# Nanobody mutations against bacterial translation initiation factor IF-1

Target, translation initiation factor IF-1: MELDGEVVEALRNGYFRIALDGGHETLGYTAGKMRRYRIRIFPGDRVKIELSPYDLNRGRIVYRYK

Starting nanobody (VHH), numbered sequentially along the chain: QVQLVESGGGLVQAGGSLRLSCAASGFPLSKGSNYWYRQAPGKEREWVAAILKSGDRTRYADSVKGRFTISRDNAKNTVYLQMNSLKPEDTAVYYCNVIEITKDPIVYNYWGQGTQVTVSA

Backbone model:
């Protein structure tokens, strides 16, 4: 399941606090591809999050919008 | 030990106003982001409003924009929902929700028991 949101805070160990557009917050981490291409994530960035059906409190950041 | 207790619900005529309160114990509300949800009979619970951890960012569902206002009083450890221009469609049980995501990270997710709001035509 993919949702859009905003990065609110950078956390330890490569995690981010993400405010989803539906009002919820979730934990985000960057996809391996994004790390390989050195795509940096900062507070205020708009991102696309892939949520696990097994843990809706965690999501993989798969895209950073301009 | 964490408790969220909603209050301020009741019966009100269409066009009227209510203010809901969510008082917290065992947890400073300023450590998390605070939400209001509602659930009408036979419907799924839906998000209504949010006030983020910083306290200066608020967000609203389209159905309530311009009519509802979320606020937080950190000294009273209480979140409010001011509901103006109420409509019969606003009839629901309203729930307070708090989510804290720590720097570790750890996710804490707390819910209140709900308060009934009934808007008569």
């Amino acid at each position: 399941m993919e949702l859009d949101g905003e990065v609110v805070e950078a956390l330890r160990n490569g995690y981010f606090r993400i405010a989803l557009d539906g009002g919820h917050e979730t934990l985000g981490y960057t996809a391996g591809k994004m790390r390989r291409y050195r795509i940096r994530i900062f507070p205020g960035d708009r991102v696309k999050i892939e949520l696990s059906p097994y843990d809706l409190n965690r999501g993989r950041i798969v895209y950073r919008y301009k | 030990q964490v408790q969220l207790v909603e209050s301020g619900g009741g019966l009100v005529q269409a066009g009227g106003s209510l203010r809901l309160s969510c008082a917290a114990s065992g947890f400073p509300l300023s450590k998390g982001s605070n939400y209001w949800y509602r659930q009408a009979p036979g419907k799924e619970r839906e998000w209504v409003a949010a006030i983020l951890k910083s306290g200066d960012r608020t967000r609203y569902a389209d159905s309530v924009k311009g009519r509802f206002t979320i606020s937080r009083d950190n000294a009273k450890n209480t979140v409010y929902l001011q509901m103006n221009s109420l409509k019969p469609e606003d009839t629901a049980v309203y729930y307070c929700n708090v989510i804290e995501i720590t720097k570790d990270p750890i996710v804490y997710n707390y819910w209140g028991q709900g308060t009934q709001v009934t808007v008569s035509a």

All structures here are computed, and each outcome reflects a predicted score for the interface, with no affinity measured.

## Round 1: R57→T + I99→R

This pair scores about level with the starting nanobody, which remains the template, the best design so far and the base for the next mutations. The binder loses a positive charge at 57 in CDR2 and gains one at 99 in CDR3, replacing a hydrophobic side chain. Neither design has a reliably predicted binding pose, so no contacts can be compared.

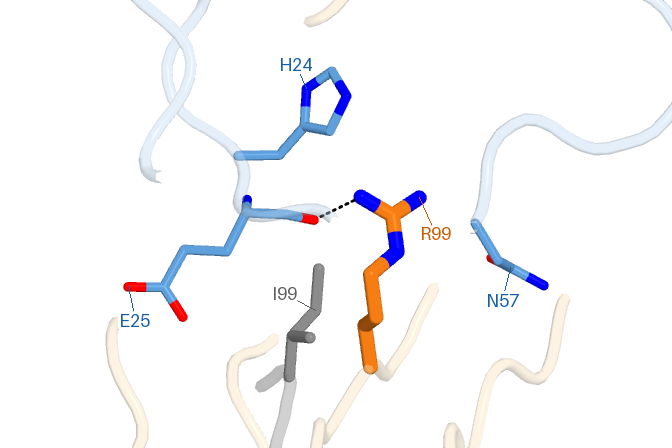
I99→R near target H24, E25 and N57, with the old side chain in gray, the new one in orange and target residues in blue. The close-ups each come from a single predicted structure, whose polar contacts are dashed; the discussion ignores those that don't recur across predictions.

## Round 2: R59→I + I99→L + I101→P

The triple mutant is inferior by the score and is dropped. Binder position 59 in CDR2 turns hydrophobic, 99 in CDR3 changes its branching, and proline at 101 removes a backbone NH and restricts the loop. With the pose still uncertain, the loss cannot be traced to any one of them.

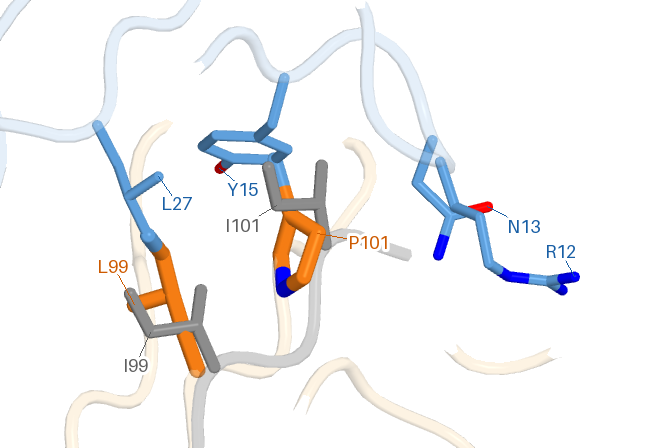
I101→P and I99→L with target R12, N13, Y15 and L27, the old binder overlaid on the new pose.

## Round 3: I101→E

On its own, this CDR3 mutation is expected to hurt. It replaces a branched hydrocarbon with a carboxylate, which is costly to bury. The result suggests that binder position 101 prefers a nonpolar side chain, though neither model is dependable enough to show a partner for it.

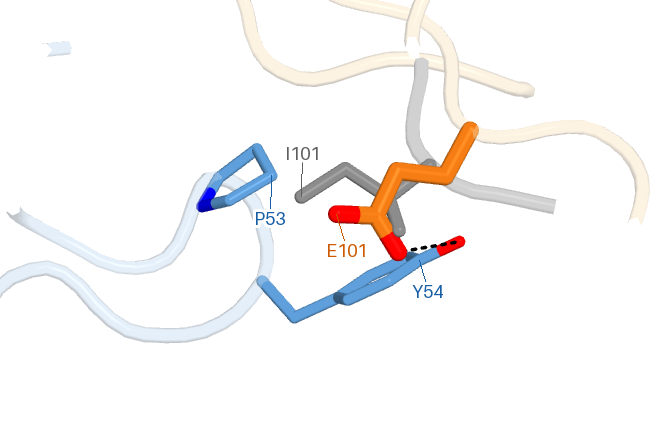
I101→E with target P53 and Y54, the old binder overlaid on the new pose.

## Round 4: R59→Y + I101→W

The score rates this variant inferior to the template. Aromatic rings replace the binder's arginine in CDR2 and isoleucine in CDR3. They offer more surface for packing but also need more room, and no convincing pose emerges to show whether they fit.

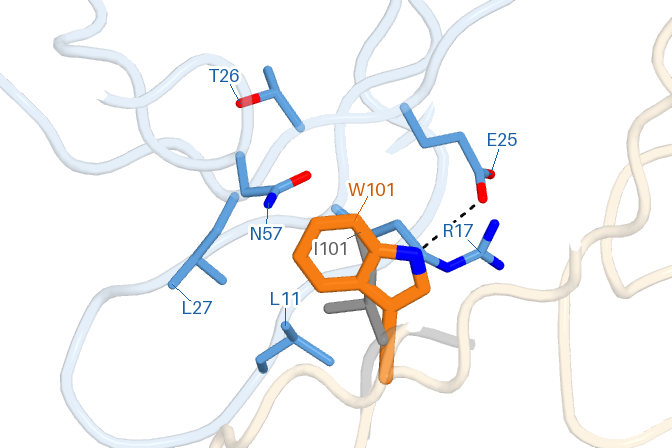
I101→W with target L11, R17, E25, T26, L27 and N57.

## Round 5: Y35→T + R59→Y + T102→V

Together these mutations are expected to hurt. The binder loses a ring in CDR1, trades a charge for a ring in CDR2, and swaps a hydroxyl for a methyl in CDR3. Every variant so far that replaces R59 has scored lower, but each carries other mutations and none docks reliably.

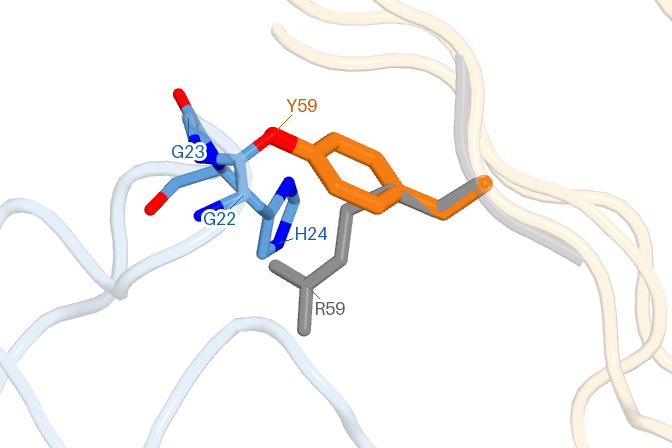
R59→Y with target G22, G23 and H24, the old binder overlaid on the new pose.

## Round 6: D56→G + I99→R

The score is essentially unchanged, and the template stays. Glycine removes an acid from the binder's CDR2 and frees the backbone, while arginine adds a positive charge to CDR3. The net charge rises, but the binder's placement on the target remains unresolved.

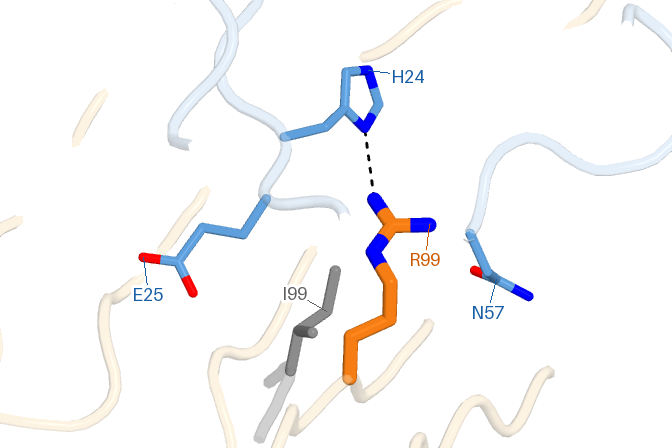
I99→R with target H24, E25 and N57.

## Round 7: T102→L + D104→L

This double mutant comes out inferior by the score. Leucines replace a polar and an acidic residue in the binder's CDR3. Hydrophobic side chains generally pay off when they find a surface to cover, and the uncertain models give no evidence that these do.

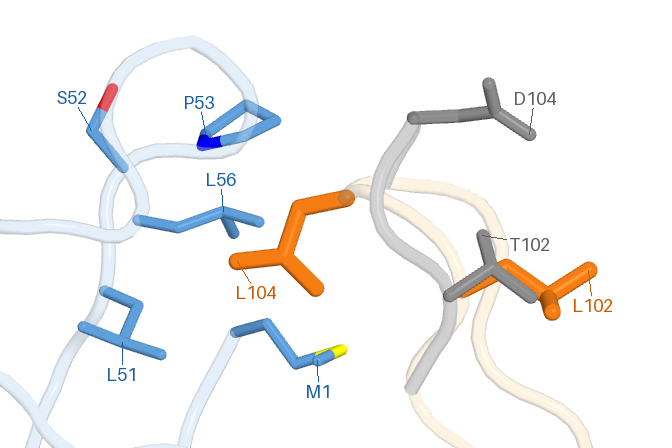
D104→L and T102→L with target M1, L51, S52, P53 and L56, the old binder overlaid on the new pose.

## Round 8: Y35→L + R57→H + I101→M

These mutations are expected to make little difference and are not kept. Binder positions 35 in CDR1 and 101 in CDR3 now hold flexible nonpolar residues, and 57 in CDR2 becomes shorter and mostly neutral. Since neither design has a trustworthy pose, the tie says little about what these sites tolerate in a formed interface.

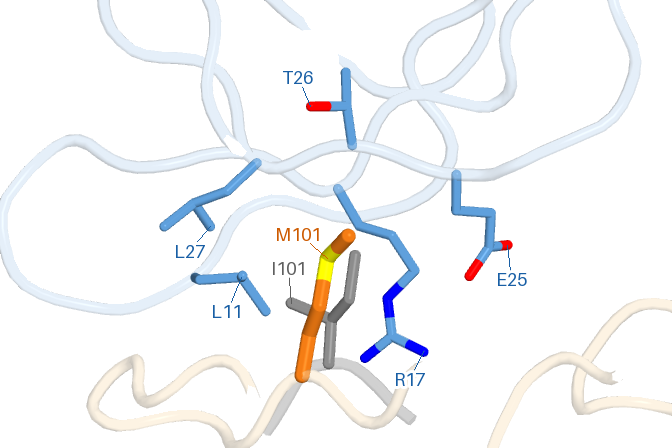
I101→M with target L11, R17, E25, T26 and L27.

## Round 9: I101→T + V107→H

The pair is expected to hurt. Both mutations make hydrophobic positions in the binder's CDR3 more polar. Lost nonpolar surface is a plausible cause, although there is no dependable pose to check it against.

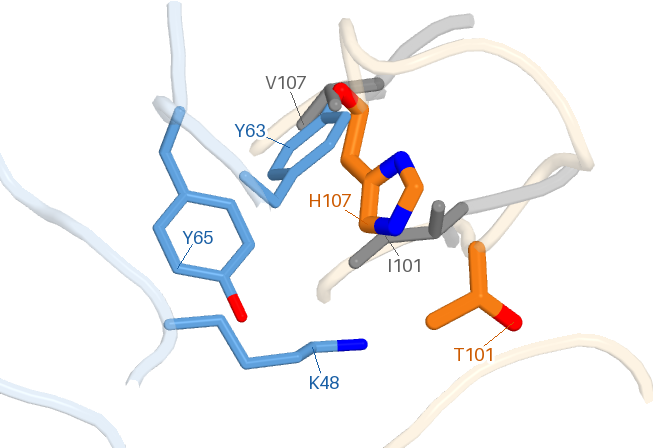
I101→T and V107→H with target K48, Y63 and Y65, the old binder overlaid on the new pose.

## Round 10: Y35→K + T102→V

By the score, this variant is inferior as well. A flexible, positive side chain replaces the binder's CDR1 tyrosine, and CDR3 loses a hydroxyl while keeping a similar shape. The docking stays ambiguous and does not separate the two effects.

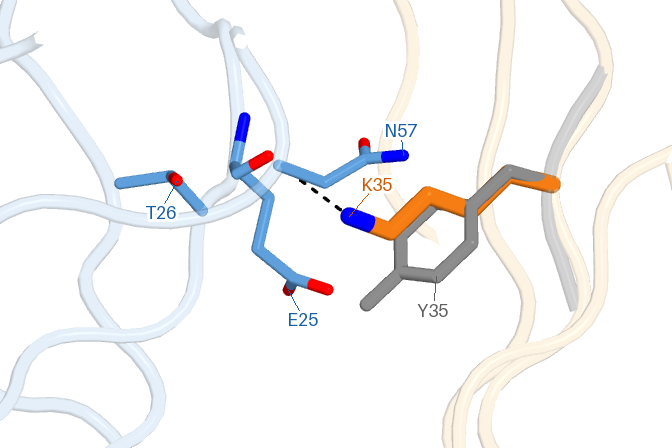
Y35→K with target E25, T26 and N57, the old binder overlaid on the new pose.

## Round 11: D104→W

Tryptophan at this CDR3 position is expected to hurt, so the starting nanobody is still the template. No reliable contacts explain the drop. Because this is a single mutation, it does show that exchanging the binder's acid for a bulky ring is not enough to improve the prediction.

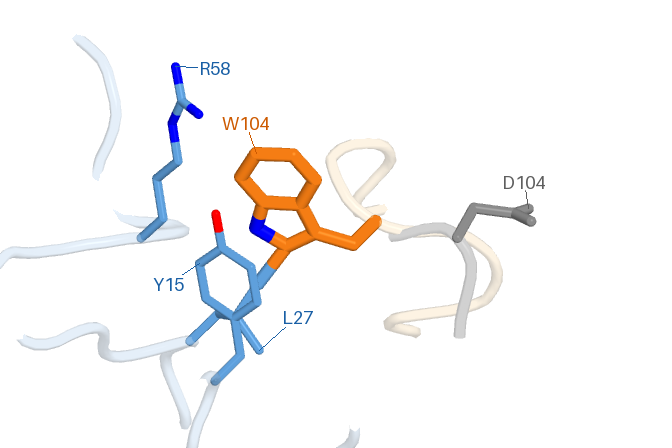
D104→W with target Y15, L27 and R58, the old binder overlaid on the new pose.

## Round 12: D56→G + D104→Q

This pair is superior by the score and becomes the template. A credible pose now appears, in which binder Q104 in CDR3 hydrogen-bonds through its backbone to N13, in a target loop. Binder G56 in CDR2 makes no consistent contact.

Removing two negative charges may ease the approach to a surface that carries target E9 and E25. Glutamine also keeps position 104 polar, unlike the leucine and tryptophan tried earlier. Neither mutation is tested alone, however, and a backbone bond does not explain a side-chain preference.

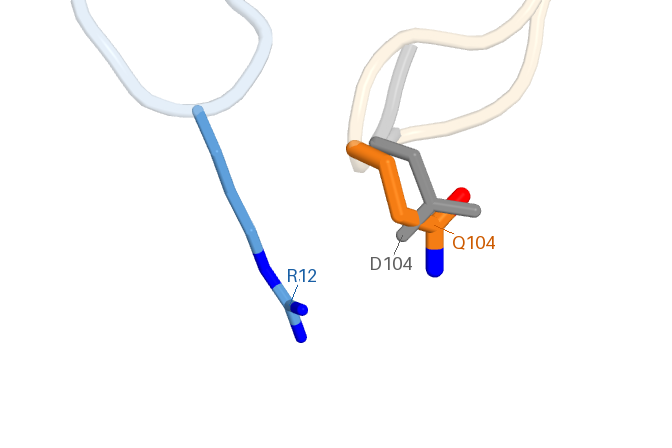
D104→Q with target R12.

## Round 13: A50→N + I106→T

These mutations are expected to help, and both enter the template. In CDR2, binder A50 only grazes target G23, and N50 has no lasting contact. Position 106 in CDR3 has none as either isoleucine or threonine.

The changes show up nearby. Binder Y35 gives up its hydrogen bond to the backbone of target E25, bonds to that side chain instead, and packs against G23 and E25. Framework residues Y37 and W47 lose their hydrogen bond and packing, respectively, with target H24. This exchange of contacts does not clearly account for the gain.

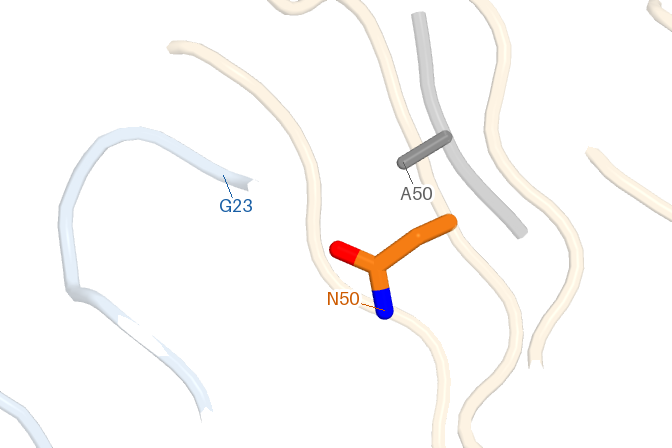
A50→N with target G23.

## Round 14: I99→R + K103→D

The variant is far inferior by the score and is discarded. In the template's CDR3, I99 packs against target E25, while K103 forms a salt bridge with target E9 and a backbone-to-backbone hydrogen bond with R12. After the mutations, the model no longer places the binder reliably.

Aspartate at 103 would face E9 with a like charge, turning attraction into repulsion. Arginine at 99 may also be too long and too charged for a packing site. Either could contribute.

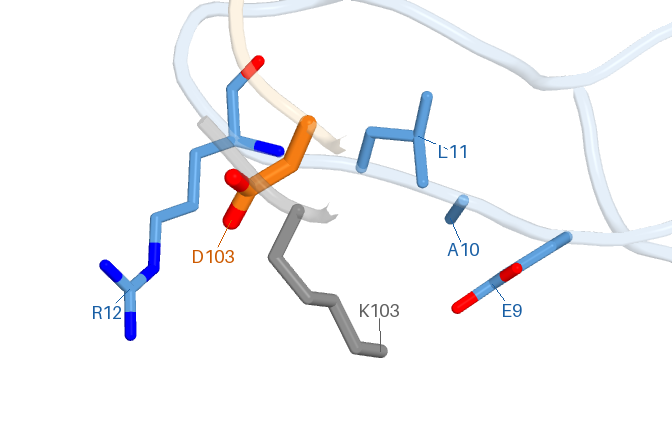
K103→D with target E9, A10, L11 and R12, the variant overlaid on the earlier design's pose.

## Round 15: N50→A + K53→Y + G55→N

The score finds this set of CDR2 mutations superior, making it the new template. Binder K53 forms a salt bridge with target E9, but it also packs against R17, placing like charges close together. Y53 gives up the salt bridge and keeps the packing without the repulsion. An aromatic ring suits arginine's flat, positive end, which may explain part of the gain. Binder N55, like the glycine before it, has no persistent contact.

With alanine back at 50, lightly touching target G23, the contact changes of round 13 reverse. Binder Y35 trades its newer contacts for the bond to the E25 backbone, and Y37 and W47 return to H24. Position 50 therefore seems to govern this arrangement, though its share of the improvement is unknown.

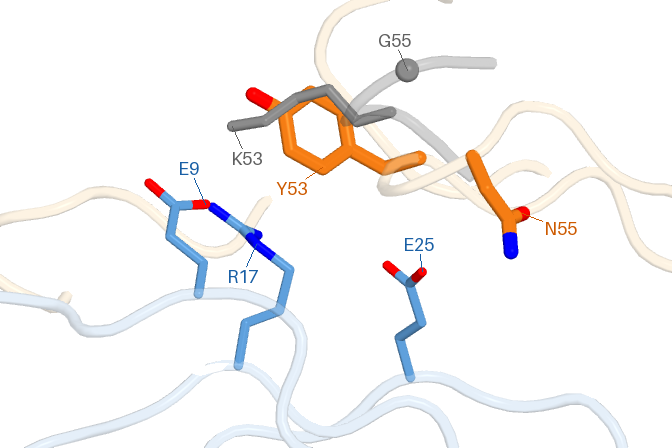
K53→Y and G55→N with target E9, R17 and E25.

## Round 16: I99→V

This single CDR3 mutation is expected to help and is carried forward. In the current template, binder I99 packs against N57 in a target loop. Valine keeps that contact with one carbon fewer, while binder V107 loses its own packing on N57. No contact is gained to explain the result, but a smaller branched side chain may let the loop sit more comfortably.

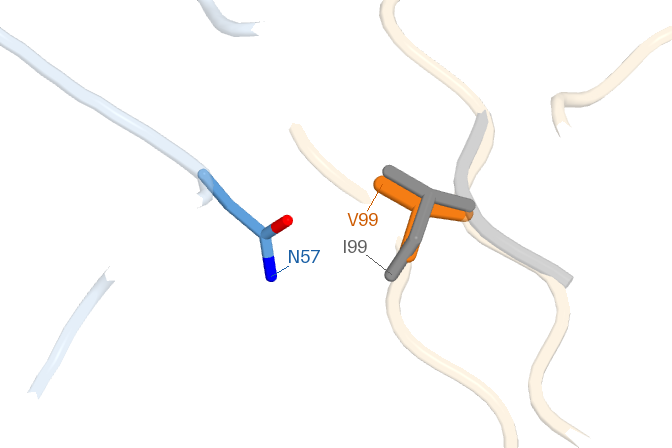
I99→V with target N57.

## Round 17: S54→Y + I101→L

This pair is expected to hurt badly, and the template is unchanged. Binder S54 in CDR2 packs on target V8 and hydrogen-bonds to E25 through both backbone and side chain. Y54 keeps the backbone bond and the V8 contact and adds packing on A19 and E25, but loses the side-chain bond.

In CDR3, L101 retains the isoleucine's backbone bond to target R17 and its packing on T26 and L27, and also presses against R17 and E25. Binder Y53 gains a backbone bond to E25, and V107 regains N57. The additional contacts do not rescue the design, perhaps because the serine hydroxyl matters more or because the new shapes crowd the target's strands.

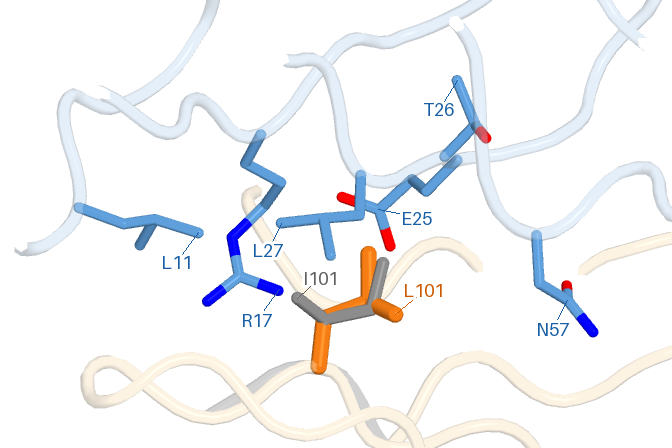
I101→L with target L11, R17, E25, T26, L27 and N57.

## Round 18: Y35→I + I101→L

By the score, this variant is far inferior, and it is set aside. In the template, binder Y35 in CDR1 packs on target H24 and hydrogen-bonds to the E25 backbone, while I101 in CDR3 holds R17, T26 and L27. The variant has no dependable pose.

Isoleucine at 35 supplies neither the ring nor the hydroxyl. I101→L is shared with round 17, so the altered branching is also suspect, but it is never tested alone.

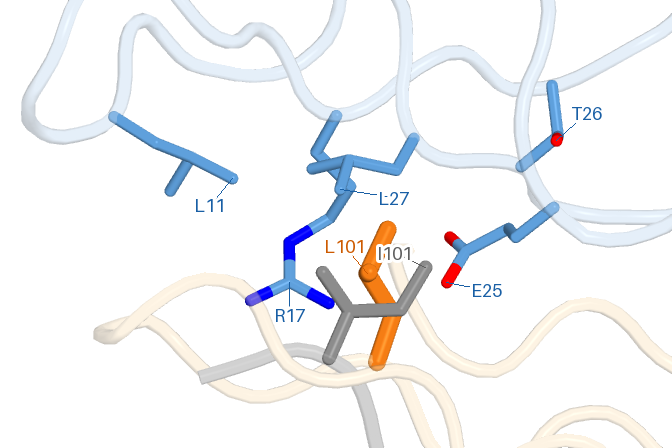
I101→L with target L11, R17, E25, T26 and L27.

## Round 19: Y53→K + V99→R

The two mutations are expected to hurt severely and are not kept. Binder Y53 in CDR2 packs on target R17 and V99 in CDR3 on N57; with both replaced, the pose becomes uncertain.

Lysine would restore a positive charge beside R17, but earlier templates dock with K53, which casts more suspicion on R99. That arginine appears in level results only when the template has no defined interface to lose, and in large drops both times it has one.

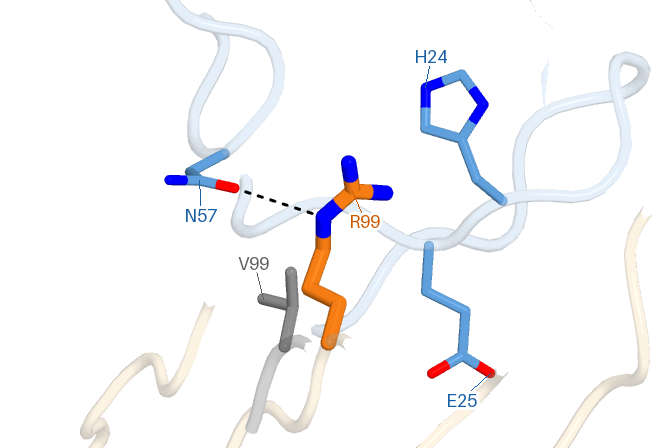
V99→R with target H24, E25 and N57.

## The final design

The best design is the round 16 template: QVQLVESGGGLVQAGGSLRLSCAASGFPLSKGSNYWYRQAPGKEREWVAAILYSNGRTRYADSVKGRFTISRDNAKNTVYLQMNSLKPEDTAVYYCNVVEITKQPTVYNYWGQGTQVTVSA

It carries K53→Y + G55→N + D56→G + I99→V + D104→Q + I106→T. By the score it is far superior to the starting nanobody, and its interface is predicted with confidence.

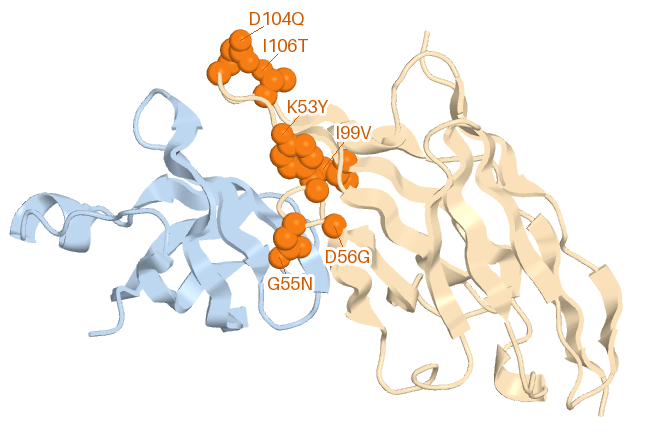
The whole final complex, with the target in pale blue, the binder in pale orange and side chains that differ from the start as orange spheres.

## What the predictions favor against IF-1

Around target G23, H24 and E25, the predictions favor aromatic packing combined with well-placed hydroxyls. Binder Y35, W47 and L52 pack on H24, and Y37 hydrogen-bonds to it. W47 and R59 cover G23. S33 and S54 bond to the E25 side chain, and Y35 to its backbone.

Along the target stretch from E9 to R17, they favor a positive residue at binder 103 for E9 and a neutral ring at 53 for R17. The CDR3 backbone adds hydrogen bonds from 101 to R17, 103 to R12 and 104 to N13, with glutamine the best residue tried at 104.

Compact nonpolar side chains complete the interface: binder I101 on target T26 and L27, P105 on Y15 and L27, V107 on L27, and V99 on N57. Of the retained mutations, only valine at 99 is shown to improve the score on its own.

The predictions argue against glutamate at 101 and tryptophan at 104, each tested singly in the starting nanobody. With less certainty, since they come in pairs, they also disfavor arginine at 99, an acid at 103, leucine at 101, a bulky ring at 54 and isoleucine in place of Y35.